The target is Prp from Furfurilactobacillus, a cysteine protease involved in ribosomal protein processing.

Target sequence: MIKVDISRNAKRQPVRFVMTGHAGAGDYGEDIVCAAASVLAITTVNALDEIAGVHPTISSDDDNGGFLEVVINDRNQAAETILATFILGMTQVAQKYTQFVTISDGHIN

The binder is an antibody Fv, numbered sequentially along each of its chains, VH and VL.

Starting design: VH: QVQLQQSGPELVRPGVSVKISCKGSGYIFEGHSIHWVKQSHAESLEWIGVIYSFSGEGNYNQKFKDKATMTVDISSSTAYLELARLTSEDSAIYYCARKNGPIRVLAYWGQGTLVTVSS VL: DIVMTQTPKFLLVSAGDKVTITCKASQSVGKSVTWYQQKPGQSPKLLIYYASNRLAGVPDRFTGSGYGTDFTFTISTVQAEDLAVYFCQQDFSRPLTFGGGTKVEIK

Folding the sequences together gives this model.
Amino acid sequence: MIKVDISRNAKRQPVRFVMTGHAGAGDYGEDIVCAAASVLAITTVNALDEIAGVHPTISSDDDNGGFLEVVINDRNQAAETILATFILGMTQVAQKYTQFVTISDGHIN
Amino acid sequence: QVQLQQSGPELVRPGVSVKISCKGSGYIFEGHSIHWVKQSHAESLEWIGVIYSFSGEGNYNQKFKDKATMTVDISSSTAYLELARLTSEDSAIYYCARKNGPIRVLAYWGQGTLVTVSS
Amino acid sequence: DIVMTQTPKFLLVSAGDKVTITCKASQSVGKSVTWYQQKPGQSPKLLIYYASNRLAGVPDRFTGSGYGTDFTFTISTVQAEDLAVYFCQQDFSRPLTFGGGTKVEIK
């Protein structure tokens, strides 16, 4: 099970996302979904840098079953669009593959 | 097959400017920024900054803000580093480098361009 | 700027020895540390990324570890071809900064 947790600020802008979990041993369908989620996350991080010119703080740990944390420190309009696109994509993956991906999207007061 | 090919050595007098090129091949140039790194001595590496091929905007190490100007020409797949008002302290090897996208670290390096400022 | 303090500056070793190089960051950089090898007359070559991940094709004798401020790079059984300067580098925060380098020479 892949879990995606999105945190928002008081203006409801995404400021952090965390992805945990991995393709389980022996589950072929989960491997494909894990790859899709990973590409969305990696592409988003790279687009924030290469396209929007913002520099998120990234933490990852492949040794403990997959962990990625991305904290958005700087913002501009391009970064907002990229993050909105990421959330759209991950929501669609979670809706398509409900047994493999969950997404929670909350705000921080 | 990502390759970064830099221009040849420069021997220049103090006070002039020099412009170094870095031509990218084997990849879609516009999708990847170019970083510049100065090596003054065998044990001294300094990050100059990054030029974003997509936007044409640069992000500079404050130390080099008044020394270096980075530009990019998409049509020729070439990034440039211009160094102004050269002094002997600018004598160094200058590298261009590109990140490996999936792992997000500088993995592809040019061969380096030696700049020598004679006094 | 985040200062990367790399020690030692110089090692003279025999083939087969274990080499240990440390980098200390002036503030936490998480796992955002990269190790490079630079042989004489060559460009830096990526060996280890994200503190401990070996790039494909890099021999098993090269390892990295650490988190936060303290990082270690090890050559378990040094070979003659490992004569180089080794650098740590952080990319947690801009400007990107490098350690002062460790020159490894083989007797």

The site is a helix carrying V45, N46, D49, E50 and I51, a loop from G53 to H55, and a strand with T57, I58 and S60. All structures and binding effects here are computed, not measured, and may be mistaken.

At the start, VH covers the helix: S33 hydrogen bonds to target E50, G101 to N46 and Y52 to D49, while F54 and R104 provide packing. VL reaches the loop and strand through Y50, F92 and R94. The chains meet at target D49, which forms salt bridges with VH K99 and VL R94.

Trial 1 is VH R104K in CDR-H3, where the arginine lies against target V45, N46 and I58. The variant ranks worse than the starting design and is dropped. Yet the lysine keeps those neighbours and adds salt bridges to D49 and E50, and VL gains contacts along the strand. The contacts do not explain the loss, though arginine's broad, flat end may suit this patch better than a slender lysine.

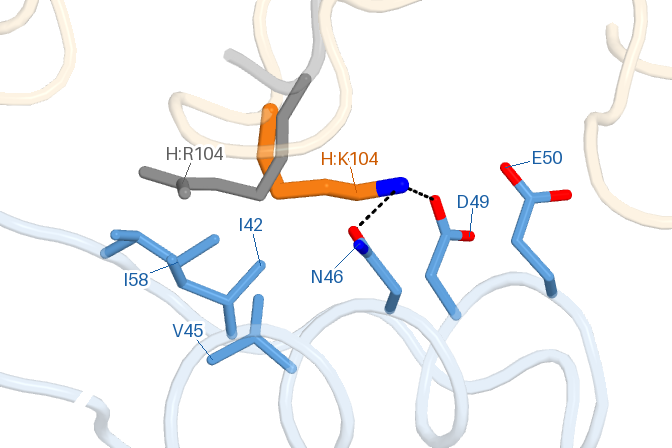
VH R104K, with the old side chain in gray, the new in orange and target residues, including V45, D49, E50 and I58, in blue. In every panel, a dashed line is a polar contact in that particular model; the discussion ignores those that don't recur across predictions.

Trial 2, VH F54Y, adds a hydroxyl to a CDR-H2 ring that rests on target I51. The two designs rank about level, so the starting design stays. Tyrosine rests on I51 too, which suggests that the ring does the work.

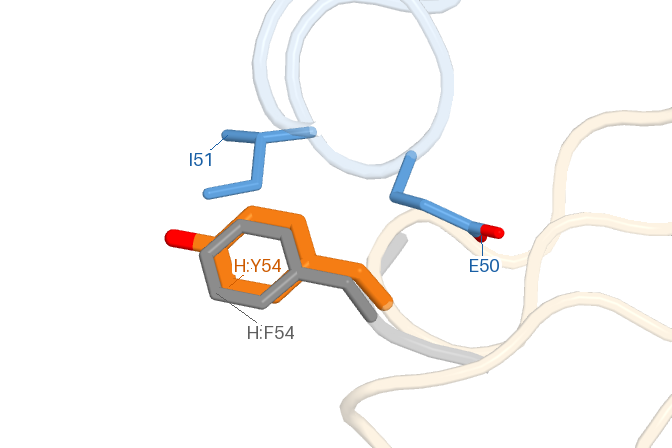
VH F54Y beside target E50 and I51.

In trial 3, VH G31L replaces a CDR-H1 glycine that only grazes target E50. It comes out ahead in the prediction and becomes the best design so far. The leucine makes no more contact than the glycine did, and the only gain is on the other chain, a salt bridge from VL K31 to target D63. A stiffer loop or a small shift in pose could be responsible, but nothing local explains it.

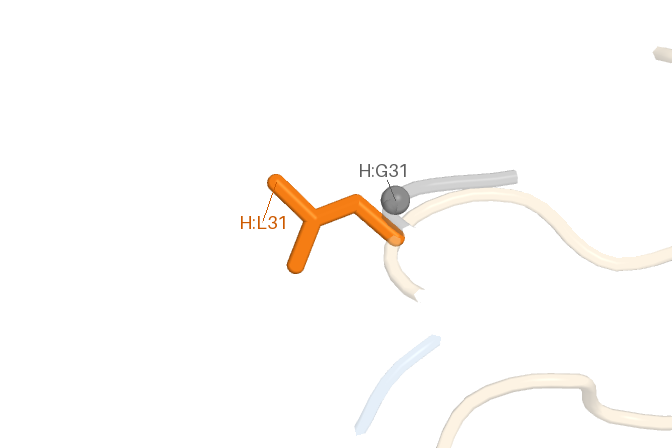
VH G31L, with no target residue near enough to be drawn.

Trial 4 combines VH F54Y, VH G101L and VL L96F. Beforehand, F54 sits on target I51, G101 in CDR-H3 makes a backbone hydrogen bond to N46, and L96 in CDR-L3 has no lasting contact. The combination is predicted to bind more tightly, and all three mutations are carried forward.

VH Y54 stays on I51, while L101 keeps the backbone bond and lays its side chain against N46 and E50. VL F96 reaches target H55, which also gains backbone hydrogen bonds from VL D91 and F92, though the salt bridge to D63 disappears. Filling space beside the helix and loop probably helps, but the credit cannot be divided.

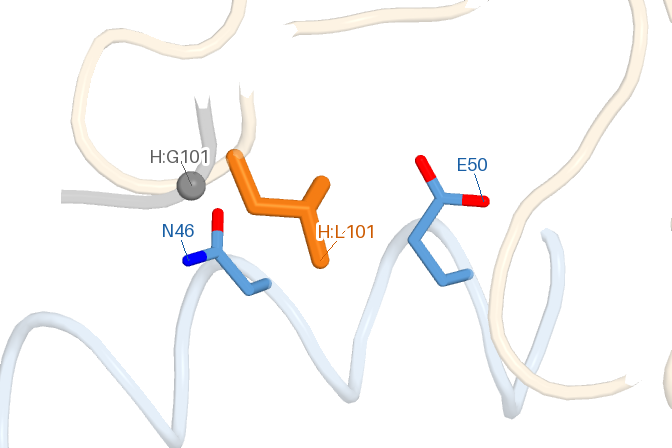
VH G101L with target N46 and E50.

Trial 5 pairs VH Y52Q with VH R104F. The CDR-H2 tyrosine hydrogen bonds to target D49 and covers D49, E50 and G53, and the arginine touches V45, N46 and I58. The ranking hardly moves, and neither mutation is kept. Glutamine retains only G53, whereas phenylalanine holds the arginine's patch and extends it to I42. VL gains a hydrogen bond to target S60 and loses one to H55. Better packing at 104 may be offsetting a loss at 52.

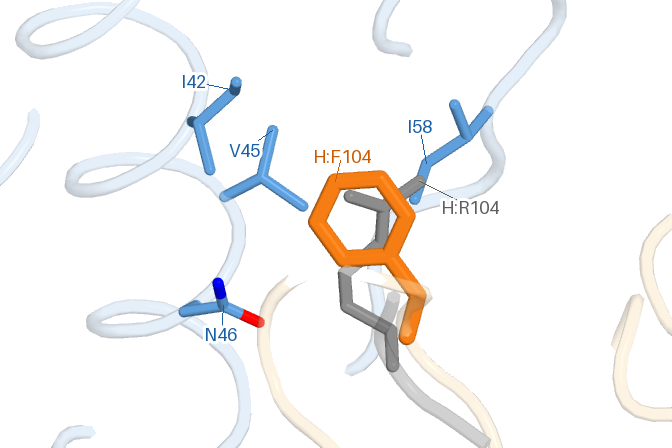
VH R104F among target I42, V45, N46 and I58.

Trial 6 introduces histidines through VH Y52H, VH L101H and VL F96H. The outgoing tyrosine contacts target D49, E50 and G53, the leucine N46 and E50, and the phenylalanine H55. This variant ranks far worse than the best design so far. VH H52 touches only G53, H101 keeps its packing but loses the backbone bond to N46, and VL H96 scarcely reaches H55. A small polar ring seems a poor substitute for these greasier side chains, although any one change could dominate.

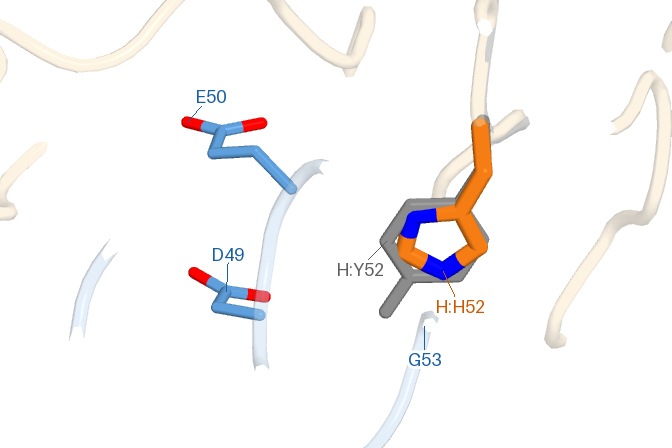
VH Y52H with target D49, E50 and G53.

Trial 7 makes VH P102F, VL S32G and VL F96D. The CDR-H3 proline brushes target N46, the CDR-L1 serine brushes I58, and the phenylalanine leans on H55. In silico the result is about even, and the mutations are left behind. None of the new residues holds a steady contact, and VL F92 loses its bond to H55. The contacts alone would suggest a penalty, so either the ring at 96 is dispensable here or the other changes compensate.

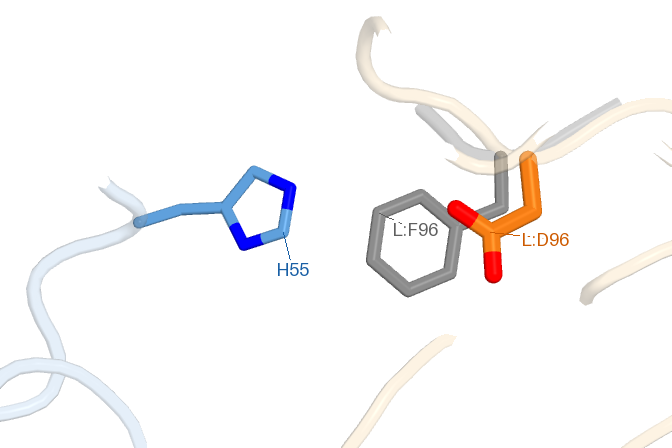
VL F96D and target H55.

Trial 8 tries VL S32R and VL F96Y, again replacing the serine at the edge of target I58 and the ring on H55. The pair comes out behind in the prediction. Neither new side chain settles on the target, and VL D91 and F92 both lose their backbone bonds to H55. The added bulk may displace CDR-L3, though either mutation could be the cause.

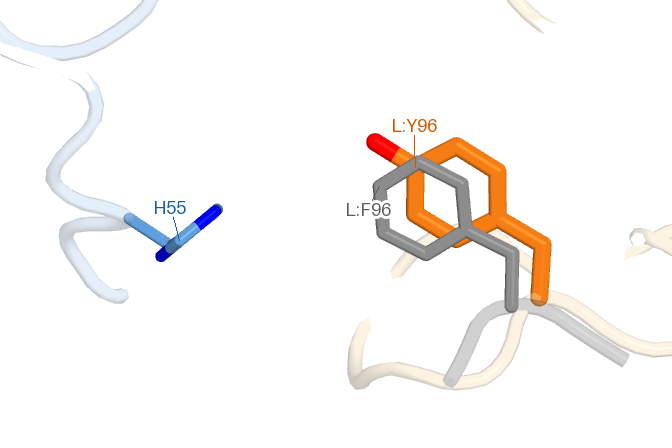
VL F96Y and target H55.

Trial 9 is VH Y52K alone, removing the ring over target D49, E50 and G53 and its hydrogen bond to D49. Predicted binding is far weaker. Despite the acids nearby, the lysine forms no salt bridge and instead bonds to the backbone of target A52, lying against A52 and G53. VH S33 gains a bond to the E50 backbone, while VL F92 loses its bond to H55. Positive charge apparently cannot replace a broad ring over the end of the helix.

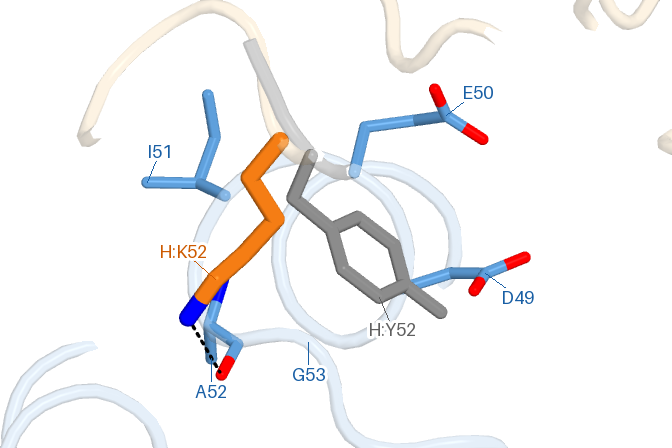
VH Y52K beside the target stretch from D49 to G53.

In trial 10, VH S33H changes the CDR-H1 serine that hydrogen bonds to target E50 through both backbone and side chain. It underperforms by a wide margin in silico. The variant cannot be placed on the target with confidence, so its contacts are unknown. A reasonable guess is that the ring is too large for the serine's space.

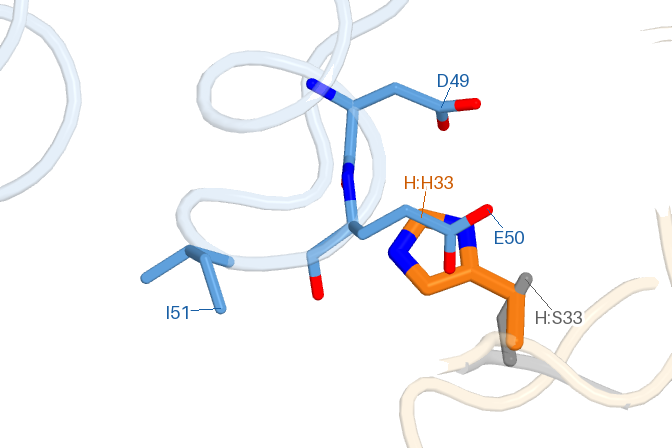
VH S33H laid onto the earlier design's pose, near target D49, E50 and I51.

Trial 11, VH Y54E, exchanges the ring on target I51 for a carboxylate. The design ranks worse. Glutamate finds no stable partner, and neighbouring VH Y52 stops packing against D49. The likely cost is lost hydrophobic contact, perhaps with repulsion from the acidic helix.

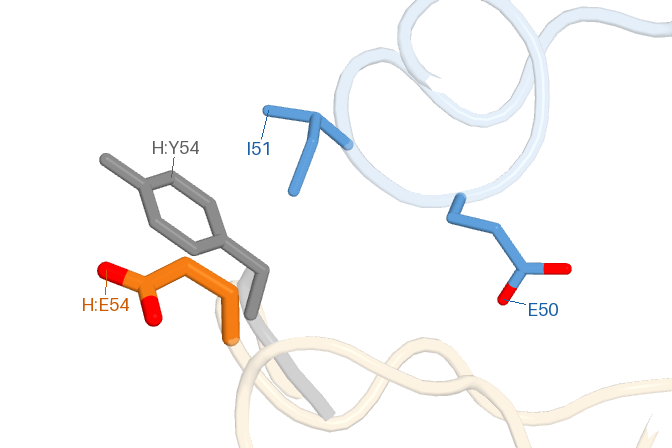
VH Y54E with target E50 and I51.

Trial 12 brings together VH L101F, VH R104V and VL F96I. The leucine touches target N46 and E50, the arginine V45, N46 and I58, and the phenylalanine H55. The variant is predicted to bind more weakly. VH F101 and P102 now reach I42, but F101, though still against N46, loses the backbone bond and the E50 contact. Valine keeps only V45 and I58, and in VL both the packing from 96 and the bond from F92 to H55 vanish. New hydrophobic contact at I42 seems not to repay these losses.

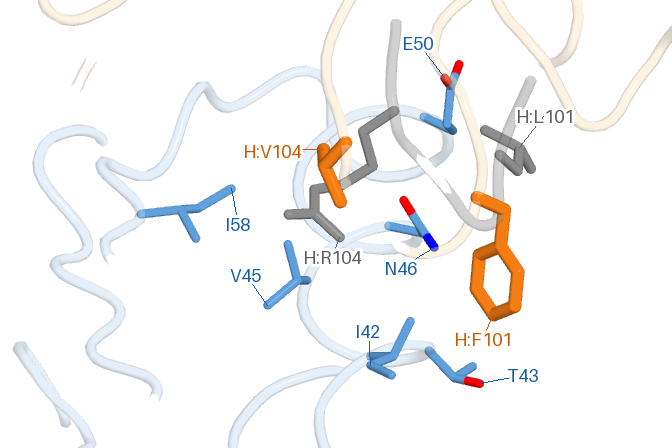
VH R104V and L101F with target residues including I42, V45, N46, E50 and I58.

Trial 13 pairs VH Y52F with VH P102D. The tyrosine bonds to target D49 and covers D49, E50 and G53, while the proline only skims N46. This variant outperforms the best design so far in silico and takes its place. Phenylalanine keeps E50 and G53 but gives up D49, and the aspartate makes no steady contact. The tyrosine's hydrogen bond therefore looks dispensable, but no new contact explains the gain, and neither mutation can claim it alone.

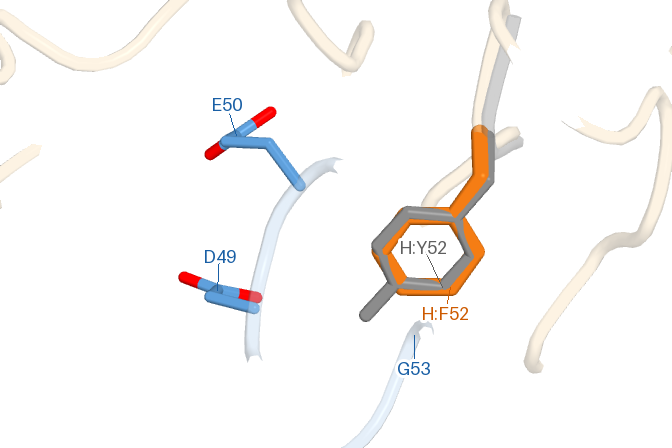
VH Y52F with target D49, E50 and G53.

Trial 14 applies VH Y54E and VL F96I, replacing the rings on target I51 and H55. It falls far behind in the prediction. Neither replacement engages the target, and hydrogen bonds from VL F92 to H55 and from VL R94 to the G53 backbone are lost. The drop exceeds that for Y54E alone, which suggests an added cost from F96I, although the parent design differs too.

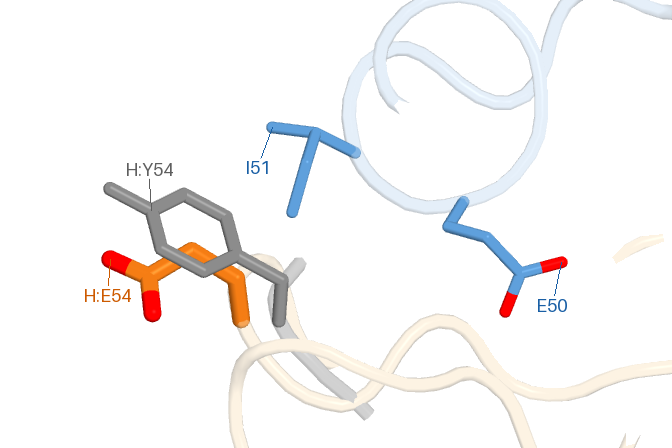
VH Y54E near target E50 and I51.

Trial 15 is VL F92H, at a CDR-L3 residue whose backbone bonds to target H55 and whose ring lies on T57. Predicted binding is essentially unchanged, and the phenylalanine stays. Histidine preserves the backbone bond and loses T57, so that packing probably contributes little.

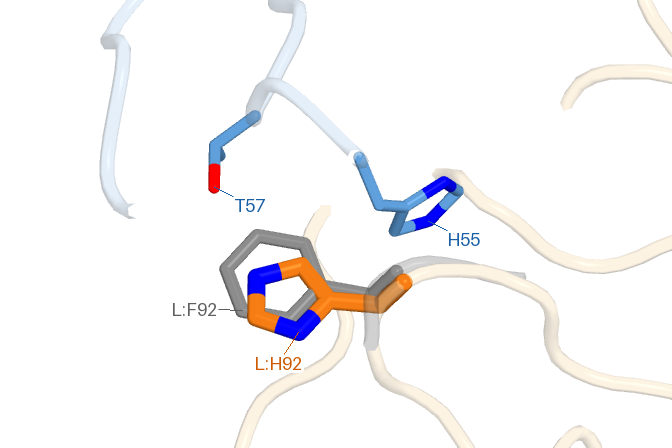
VL F92H with target H55 and T57.

Trial 16, VH S33N, puts an amide in place of the serine that hydrogen bonds to target E50. It ranks worse and is not adopted. Asparagine keeps the backbone bond, presses against E50 and bonds to the D49 backbone, but the side-chain bond to E50 is gone. VH F52 also comes off E50, and VL F92 loses its bond to H55. As with histidine, a larger residue appears to disturb a close fit.

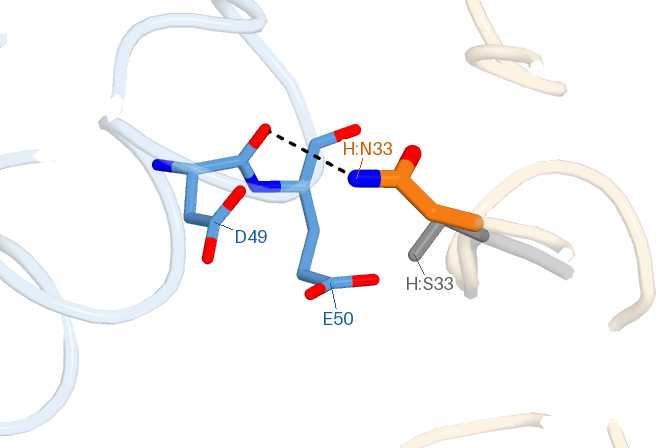
VH S33N with target D49 and E50.

The best design overall is that of trial 13, which ranks far better than the start. It carries VH G31L, Y52F, F54Y, G101L and P102D with VL L96F, and its interface is predicted with confidence.

Final design: VH: QVQLQQSGPELVRPGVSVKISCKGSGYIFELHSIHWVKQSHAESLEWIGVIFSYSGEGNYNQKFKDKATMTVDISSSTAYLELARLTSEDSAIYYCARKNLDIRVLAYWGQGTLVTVSS VL: DIVMTQTPKFLLVSAGDKVTITCKASQSVGKSVTWYQQKPGQSPKLLIYYASNRLAGVPDRFTGSGYGTDFTFTISTVQAEDLAVYFCQQDFSRPFTFGGGTKVEIK

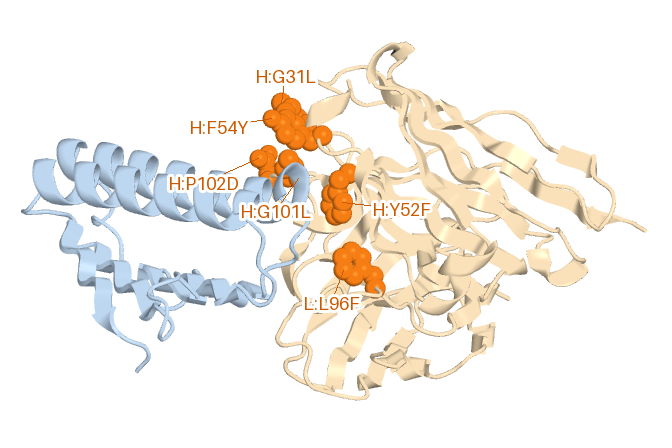
The final complex, with the target in pale blue, the binder in pale orange and side chains that differ from the start as orange spheres.

The predictions favor a binder that holds the target's acidic pair with polar contacts and surrounds them with packing. VH K99 and VL R94 pair with D49, though neither is varied, and the small VH S33 suits E50 better than either larger replacement. Around them, the favored side chains are phenylalanine or tyrosine at VH 52 over E50 and G53, either ring at VH 54 on I51, and leucine at VH 101 with its backbone bonded to N46. VH 104, near I58, seems to prefer something large and flat-ended, and leucine at VH 31 helps for no visible reason.

At target H55, the best design uses the CDR-L3 backbone and VL F96, though that ring is never tested alone and one combination does without it. The changes to avoid are bulk at VH 33, lysine at VH 52 or 104, glutamate at VH 54, and histidines placed together at the packing positions. Acidic as the site is, additional salt bridges do not by themselves improve predicted binding.